# Fitting a minibinder to a TetR family regulator

A phenylalanine stands out in this site, offering its aromatic ring beside polar and charged neighbours. It belongs to the target, a TetR family transcription regulator from Lactobacillaceae. Every structure and binding effect described here is computed, not measured.

Target sequence: MRKDAQINQQKILTAARQLFAARSIETVSMKDIATAAGIGPGTLYRHYAHKSTLCLALVTDRVATFIKTNQVYLTTTSVGAAARFDHVIGEYLAIREHNMALLMNVEAGEPGRRQFYQSELYQQLCDLLTQLVRDLKPTLSKPACEFQADMLIAMLKGTSYAFQRQWRGRSQSELLAQLHALMVTE

Starting 69-residue binder: MSAATQERVSQALEAFLRGDLAETARILQEMRERSAQLPEDDEDYLDEEEFAEIYKGFLNAAFLVEVFR

Computed backbone of the complex, before any changes:
């Protein structure tokens, strides 16, 4: 990616974050974002063909940053494994809530969705959560920790998260407490 | 990757996010056929490693939609 294209990408993402923080996503147009970023509409559309592709870029950045920062956290922290679990899962719930809003109107076709486990980003998330479980349960085999990491993701994906938050009315802090009770054992 | 290639990738991604897999496949195939007609030093030429990176981007998109939607 050329330097000027990378600079424009950062301007676009920064402008979009600011506008989406101030207004609902539905009310923010691509033209609004181009204006706030200080670029022409043609330049914006060359980067992001639609608001959905821009929202996906924001989600990608948030998830990649979460993984990277918590990989460092797990290798540098001095707190016990239970506190590590609460920190990492607390942040995961926050990005889950934020990203659900960004992807509310997105729909992907069946064959593409069935291949999600081949994603390098998914593998990085699984590796992070596997290490988190290994810290909690040092006598478990690595495959057993991997299974539990897979189940953490499954419990919080798709409509399962929305059901707990919106239909059951559980707060994020209540969900964290329940996940702590399930996973953090003596 | 050239600006023109990036734009086509974004158009294919938009089709993917709408669930239009036929259009997604059509755009990616067009890019492959067009690149095959270019000299290797052309700005729009894509080697197999570059196509693999484009495909990885779609796998990441599938993951993010499945897990975070």
């Amino acid at each position: 990616m050329r330097k000027d294209a990378q600079i424009n990408q950062q301007k676009i993402l920064t402008a979009a974050r600011q506008l989406f923080a101030a207004r609902s996503i539905e009310t923010v147009s691509m033209k609004d974002i181009a204006t706030a970023a200080g670029i022409g509409p043609g330049t914006l559309y060359r980067h992001y063909a639609h608001k959905s592709t821009l929202c996906l870029a924001l989600v990608t950045d948030r998830v990649a940053t979460f993984i990277k920062t918590n990989q460092v956290y797990l290798t540098t922290t001095s707190v016990g494994a239970a506190a590590r679990f609460d920190h990492v899962i607390g942040e995961y719930l926050a990005i889950r809530e934020h990203n659900m809003a960004l992807l509310m109107n997105v729909e992907a076709g069946e064959p593409g969705r069935r291949q999600f486990y081949q994603s390098e980003l998914y593998q990085q998330l699984c590796d992070l959560l596997t290490q988190l479980v290994r810290d909690l349960k040092p006598t478990l085999s690595k495959p057993a920790c991997e299974f539990q990491a897979d189940m953490l993701i499954a419990m919080l994906k798709g409509t399962s998260y929305a059901f707990q938050r919106q239909w059951r009315g559980r707060s994020q802090s209540e969900l964290l407490a329940q996940l702590h009770a399930l996973m953090v054992t003596e | 990757m050239s600006a023109a290639t990036q734009e086509r990738v974004s158009q294919a991604l938009e089709a993917f996010l709408r669930g239009d897999l036929a259009e997604t496949a059509r755009i990616l195939q067009e890019m492959r056929e067009r690149s095959a007609q270019l000299p290797e030093d052309d700005e729009d030429y894509l080697d197999e490693e570059e196509f693999a990176e484009i495909y990885k981007g779609f796998l990441n998109a599938a993951f993010l939609v499945e897990v975070f939607r």

That ring, target Phe116, meets the binder's third helix, while the first helix lies along target Arg46, His50 and Thr53. Each mutant alters the incumbent, the best binder so far. Residues are the binder's unless assigned to the target.

## 1. L21K, L64P, F68K

Leu21 grazes the target, Leu64 rests on target Leu56, Val59 and Val63, and Phe68 on target Tyr92 and Ile95. The mutant is predicted to bind far worse, with no reliable pose. Proline probably disrupts the third helix, and lysine suits a greasy patch poorly.

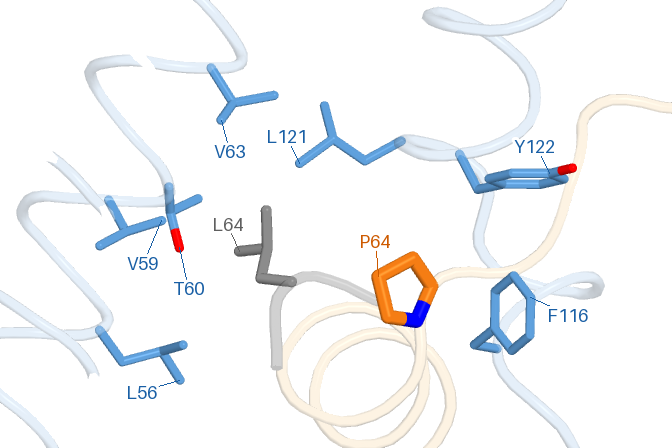
L64P overlaid on the incumbent's pose near target Leu56, Val59 and Val63, with the old side chain gray, the new orange and target residues blue. Each close-up shows one of several predicted models, with close polar atoms joined by dashes; some don't hold up in repeat predictions, and the text doesn't count them.

## 2. F16I, L17Q, F63G, F68Y

Phe16 is peripheral, Leu17 touches target Leu56, Phe63 sits among target Phe116, Tyr122 and Leu125, and Phe68 meets target Tyr92. The predicted loss is large, and placement becomes uncertain. Glycine may both empty a hydrophobic pocket and loosen the helix.

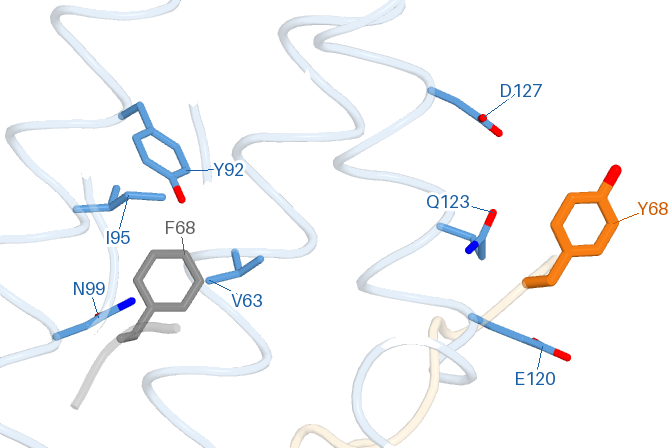
F68Y overlaid on the incumbent's pose near target Val63, Tyr92 and Ile95.

## 3. Q6E, L59Q, N60E, A62P

Gln6 and Ala62 make little contact, Leu59 lies against target Gln118, and Asn60 hydrogen-bonds to target Ser119 and Leu121. These mutations are expected to hurt badly. No clear pose emerges, plausibly because proline distorts the helix and glutamate lacks asparagine's hydrogen-bond donor.

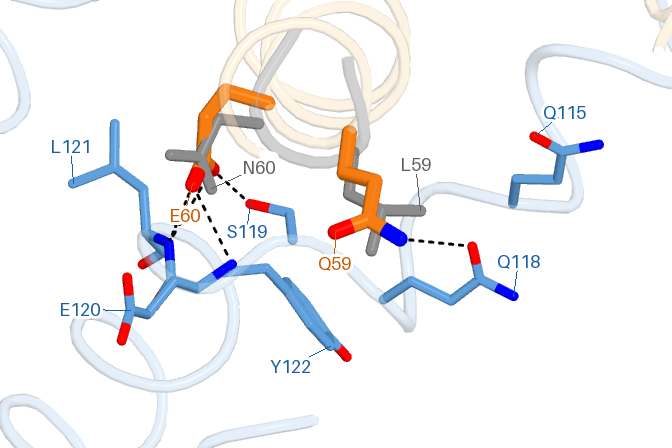
N60E and L59Q with target Gln118, Ser119 and Glu120.

## 4. F16M, N60H

Phe16 skims target Ala108, while Asn60 bonds to target Ser119 and Leu121. This pair is predicted to boost binding and is carried forward. Met16 reaches target Gln115; His60 keeps the serine bond and leans on target Glu120 and Leu121. Either side chain's added packing could explain the gain.

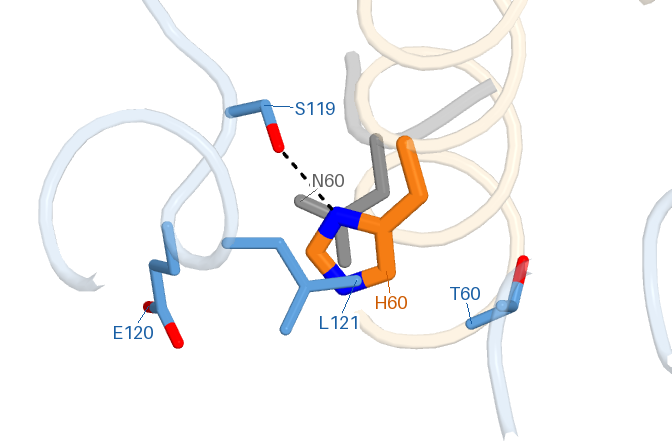
N60H with target Ser119, Glu120 and Leu121.

## 5. E7S, L17N, E43Y, L64I

Glu7 bonds to target His50, Leu17 touches target Ala108, loop residue Glu43 pairs with target Arg46, and Leu64 covers target Val59. The result is a much poorer predicted binder. The pose shifts, and although Ile64 retains its packing, Ser7 and Tyr43 hold no lasting contacts, suggesting that lost polar anchors contribute.

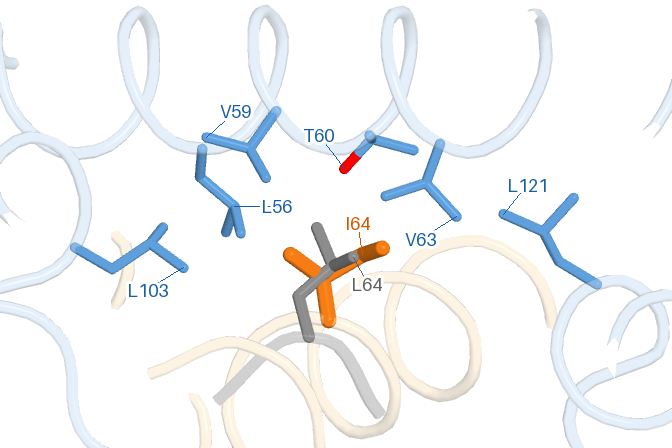
L64I with target Leu56, Val59, Val63 and Leu103.

## 6. M1Q, E7I, R18E, F63A

Met1 and Arg18 lie at the fringe, Glu7 bonds to target His50, and Phe63 fills the pocket beside target Phe116. Predicted binding diminishes sharply, leaving no dependable pose. Alanine is probably too small to replace the ring, though its effect is not isolated.

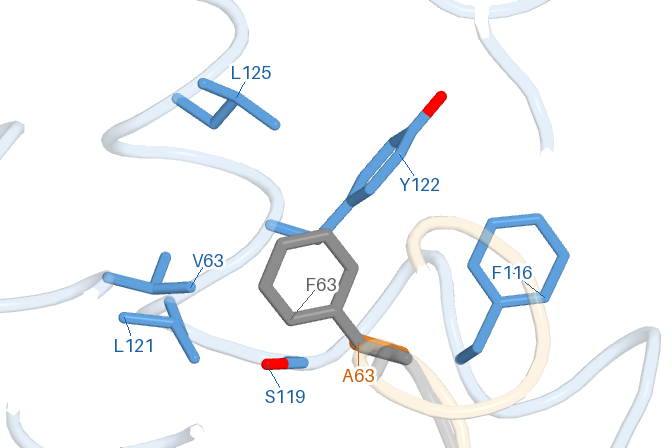
F63A with target Phe116, Leu121, Tyr122 and Leu125.

## 7. R18H, E66M, F68I

Arg18 brushes target Gly109, Glu66 forms salt bridges with target Arg113 and Lys157, and Phe68 contacts target Tyr92. A large predicted loss follows, without a settled pose. Methionine cannot pair with those positive charges, and β-branched isoleucine may fit awkwardly.

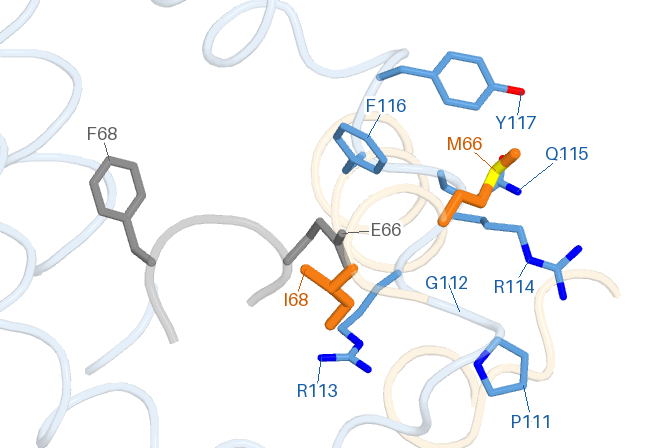
F68I and E66M overlaid on the incumbent's pose, with target Arg113, Gln115 and Phe116.

## 8. S10Q, E43N

Ser10 scarcely reaches target Thr53, while Glu43 pairs with target Arg46. This mutant is predicted to bind worse. Gln10 adds packing and a hydrogen bond to target Thr53, but Asn43 loses the salt bridge, which may be worth more than the new contacts.

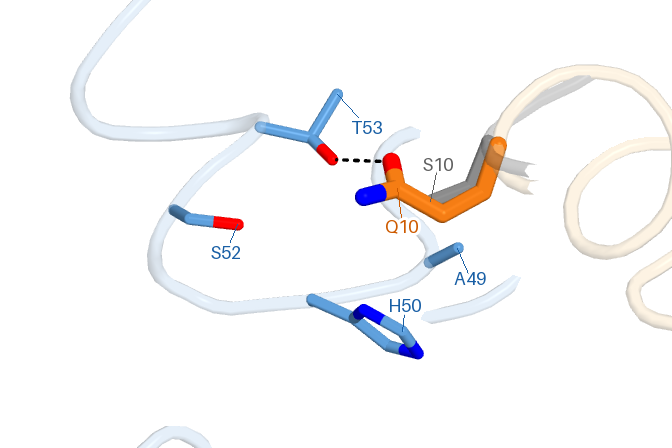
S10Q with target Ala49, His50 and Thr53.

## 9. S2E, E7R, L13F, H60Y

Ser2 and Leu13 make glancing contacts, Glu7 bonds to target His50, and His60 to target Ser119. The combination is expected to hurt greatly and cannot be placed reliably. Charge reversal at position 7 and crowding by larger rings are possible causes.

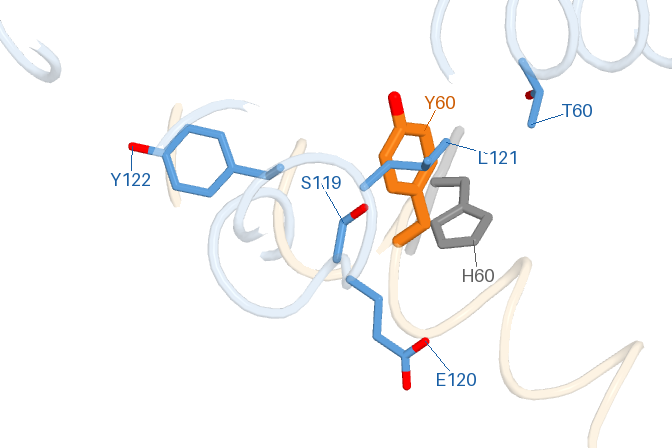
H60Y overlaid on the incumbent's pose near target Ser119, Glu120 and Leu121.

## 10. E14F, L59E, H60N

Glu14 grazes target His50, Leu59 rests on target Gln118 and Ser119, and His60 bonds to that serine. The mutant is a better predicted binder and becomes the incumbent. Phe14 lies against target His50 and Thr53, Glu59 keeps leucine's partners, and the restored Asn60 adds bonds to the target backbone at Glu120 and Leu121. Both the ring and these bonds may help, which also cautions against crediting histidine for mutant 4.

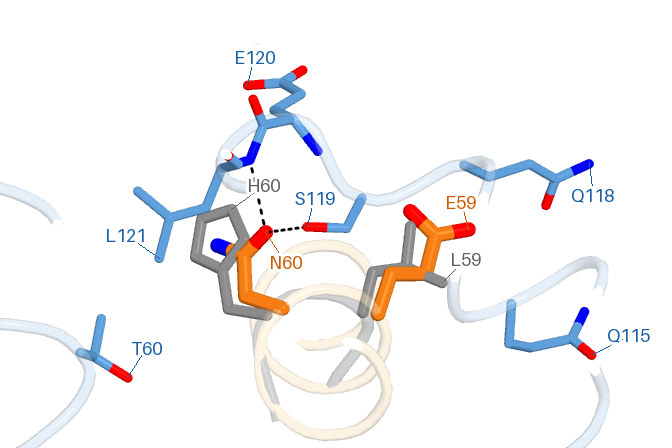
H60N and L59E with target Gln118, Ser119, Glu120 and Leu121.

## 11. Q6R, F14Y, M16N, A62Y

Gln6 bonds to the target backbone at Arg46 and His47, Phe14 meets target His50, and Met16 and Ala62 touch target Gln115. Binding is predicted to be far worse. Tyr14 and Tyr62 gain hydrogen bonds, but Arg6 loses the backbone bonds and Asn16 the packing, apparently a poor exchange.

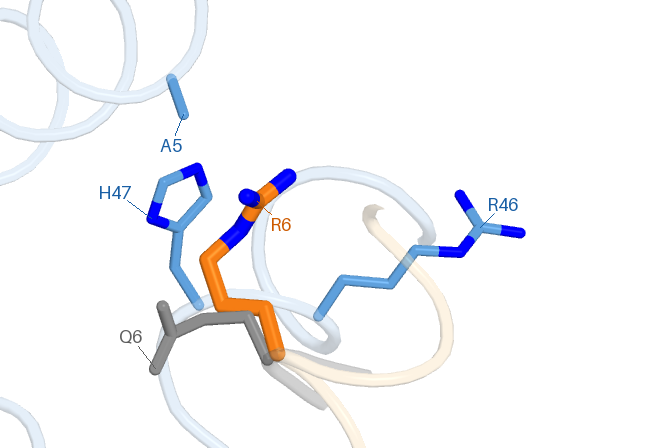
Q6R near target Arg46 and His47, with the incumbent overlaid on the new pose.

## 12. F68L, R69Q

Phe68 nestles against target Val63, Tyr92, Ile95 and Arg96, and terminal Arg69 against target Leu103. The pair is predicted to diminish binding severely, with no trustworthy pose. Shortening both side chains may loosen the binder's tail, but their effects cannot be separated here.

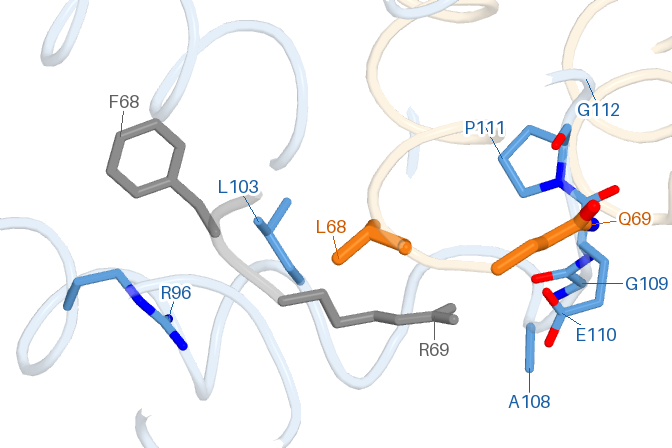
F68L and R69Q overlaid on the incumbent's pose, with target Arg96 and Leu103.

## 13. F14I, E43L, A62G, F68Y

Phe14 contacts target His50, Glu43 target Arg46, Ala62 target Gln115, and Phe68 target Tyr92. The predicted loss is large, and the pose is unresolved. Leucine cannot form the salt bridge, glycine may weaken the helix, and tyrosine's hydroxyl may sit poorly among nonpolar neighbours.

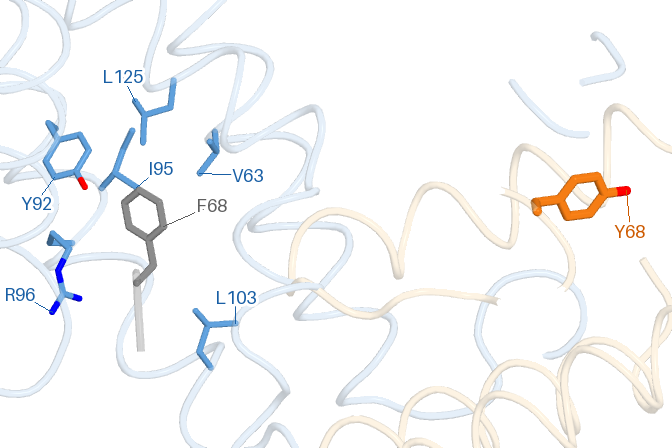
F68Y overlaid on the incumbent's pose near target Tyr92, Ile95 and Arg96.

## 14. M16F, L21F, Y45W, F68L

Met16 and second-helix Leu21 touch target Gln115, the binder's Tyr45 has no steady partner, and Phe68 meets target Tyr92. The set brings a predicted gain and is kept. Phe21 spreads over target Pro111, Gly112 and Gln115, Phe16 retains methionine's contact, and Trp45 stays off the interface. Leu68 packs less widely but preserves the backbone bond to target Arg96. The ring at 21 plausibly helps, though nothing isolates it. Leucine's acceptance here suggests that mutant 12 suffers from R69Q or lacks compensating contacts.

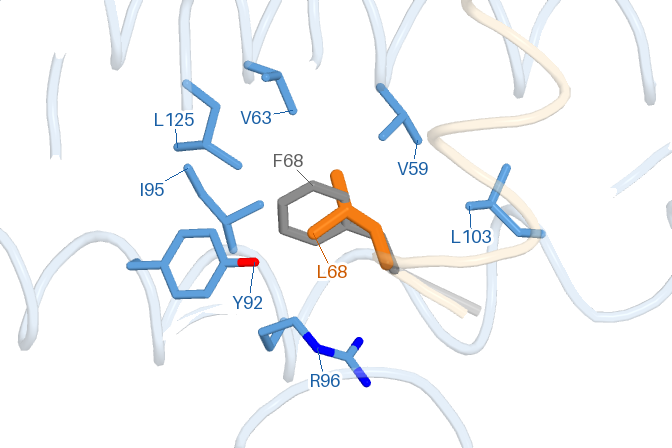
F68L with target Val63, Tyr92, Ile95 and Arg96.

## 15. E7S, R18S

Glu7 lies against target Ala49 and hydrogen-bonds to target His50, while Arg18 skims target Pro111. This is a far poorer predicted binder. Both serines make little contact, and the first helix gains contacts at Ser10 and Leu13 while losing some at Ala3 and Gln6. Glu7 may hold that helix in register, although R18S could contribute.

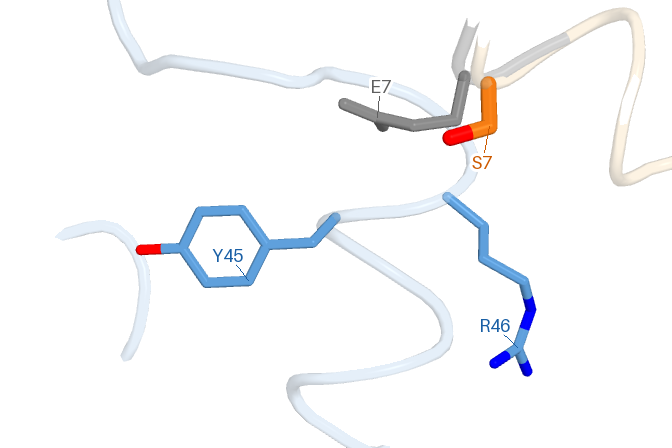
E7S near target Tyr45 and Arg46, with the incumbent overlaid on the new pose.

## What the predictions favor

Mutant 14 is the overall best, predicted to bind far better than the start. It carries E14F, L21F, Y45W, L59E and F68L, with positions 16 and 60 back at their original residues.

Final sequence: MSAATQERVSQALFAFLRGDFAETARILQEMRERSAQLPEDDEDWLDEEEFAEIYKGFENAAFLVEVLR

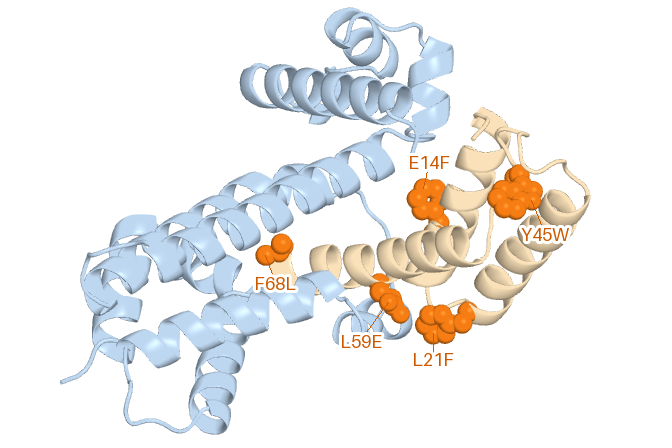
The final complex, with the target pale blue, the binder pale orange and side chains that differ from the start as orange spheres.

The predictions favor an intact third helix with Phe63 beside target Phe116, Leu64 on target Leu56 and Val59, and leucine or phenylalanine at 68 against target Tyr92. Around this core, they favor Asn60 bonding to target Ser119, Glu66 pairing with target Arg113 and Lys157, and a retained Arg69. Elsewhere, they favor rings at 14 and 21, an amide at 6, and acids at 7 and 43 facing target His50 and Arg46.

Because mutations come in groups, these preferences are inferences. The predictions argue against proline or glycine in the third helix, a small residue at 63, and trading away salt bridges or backbone hydrogen bonds merely to add other contacts.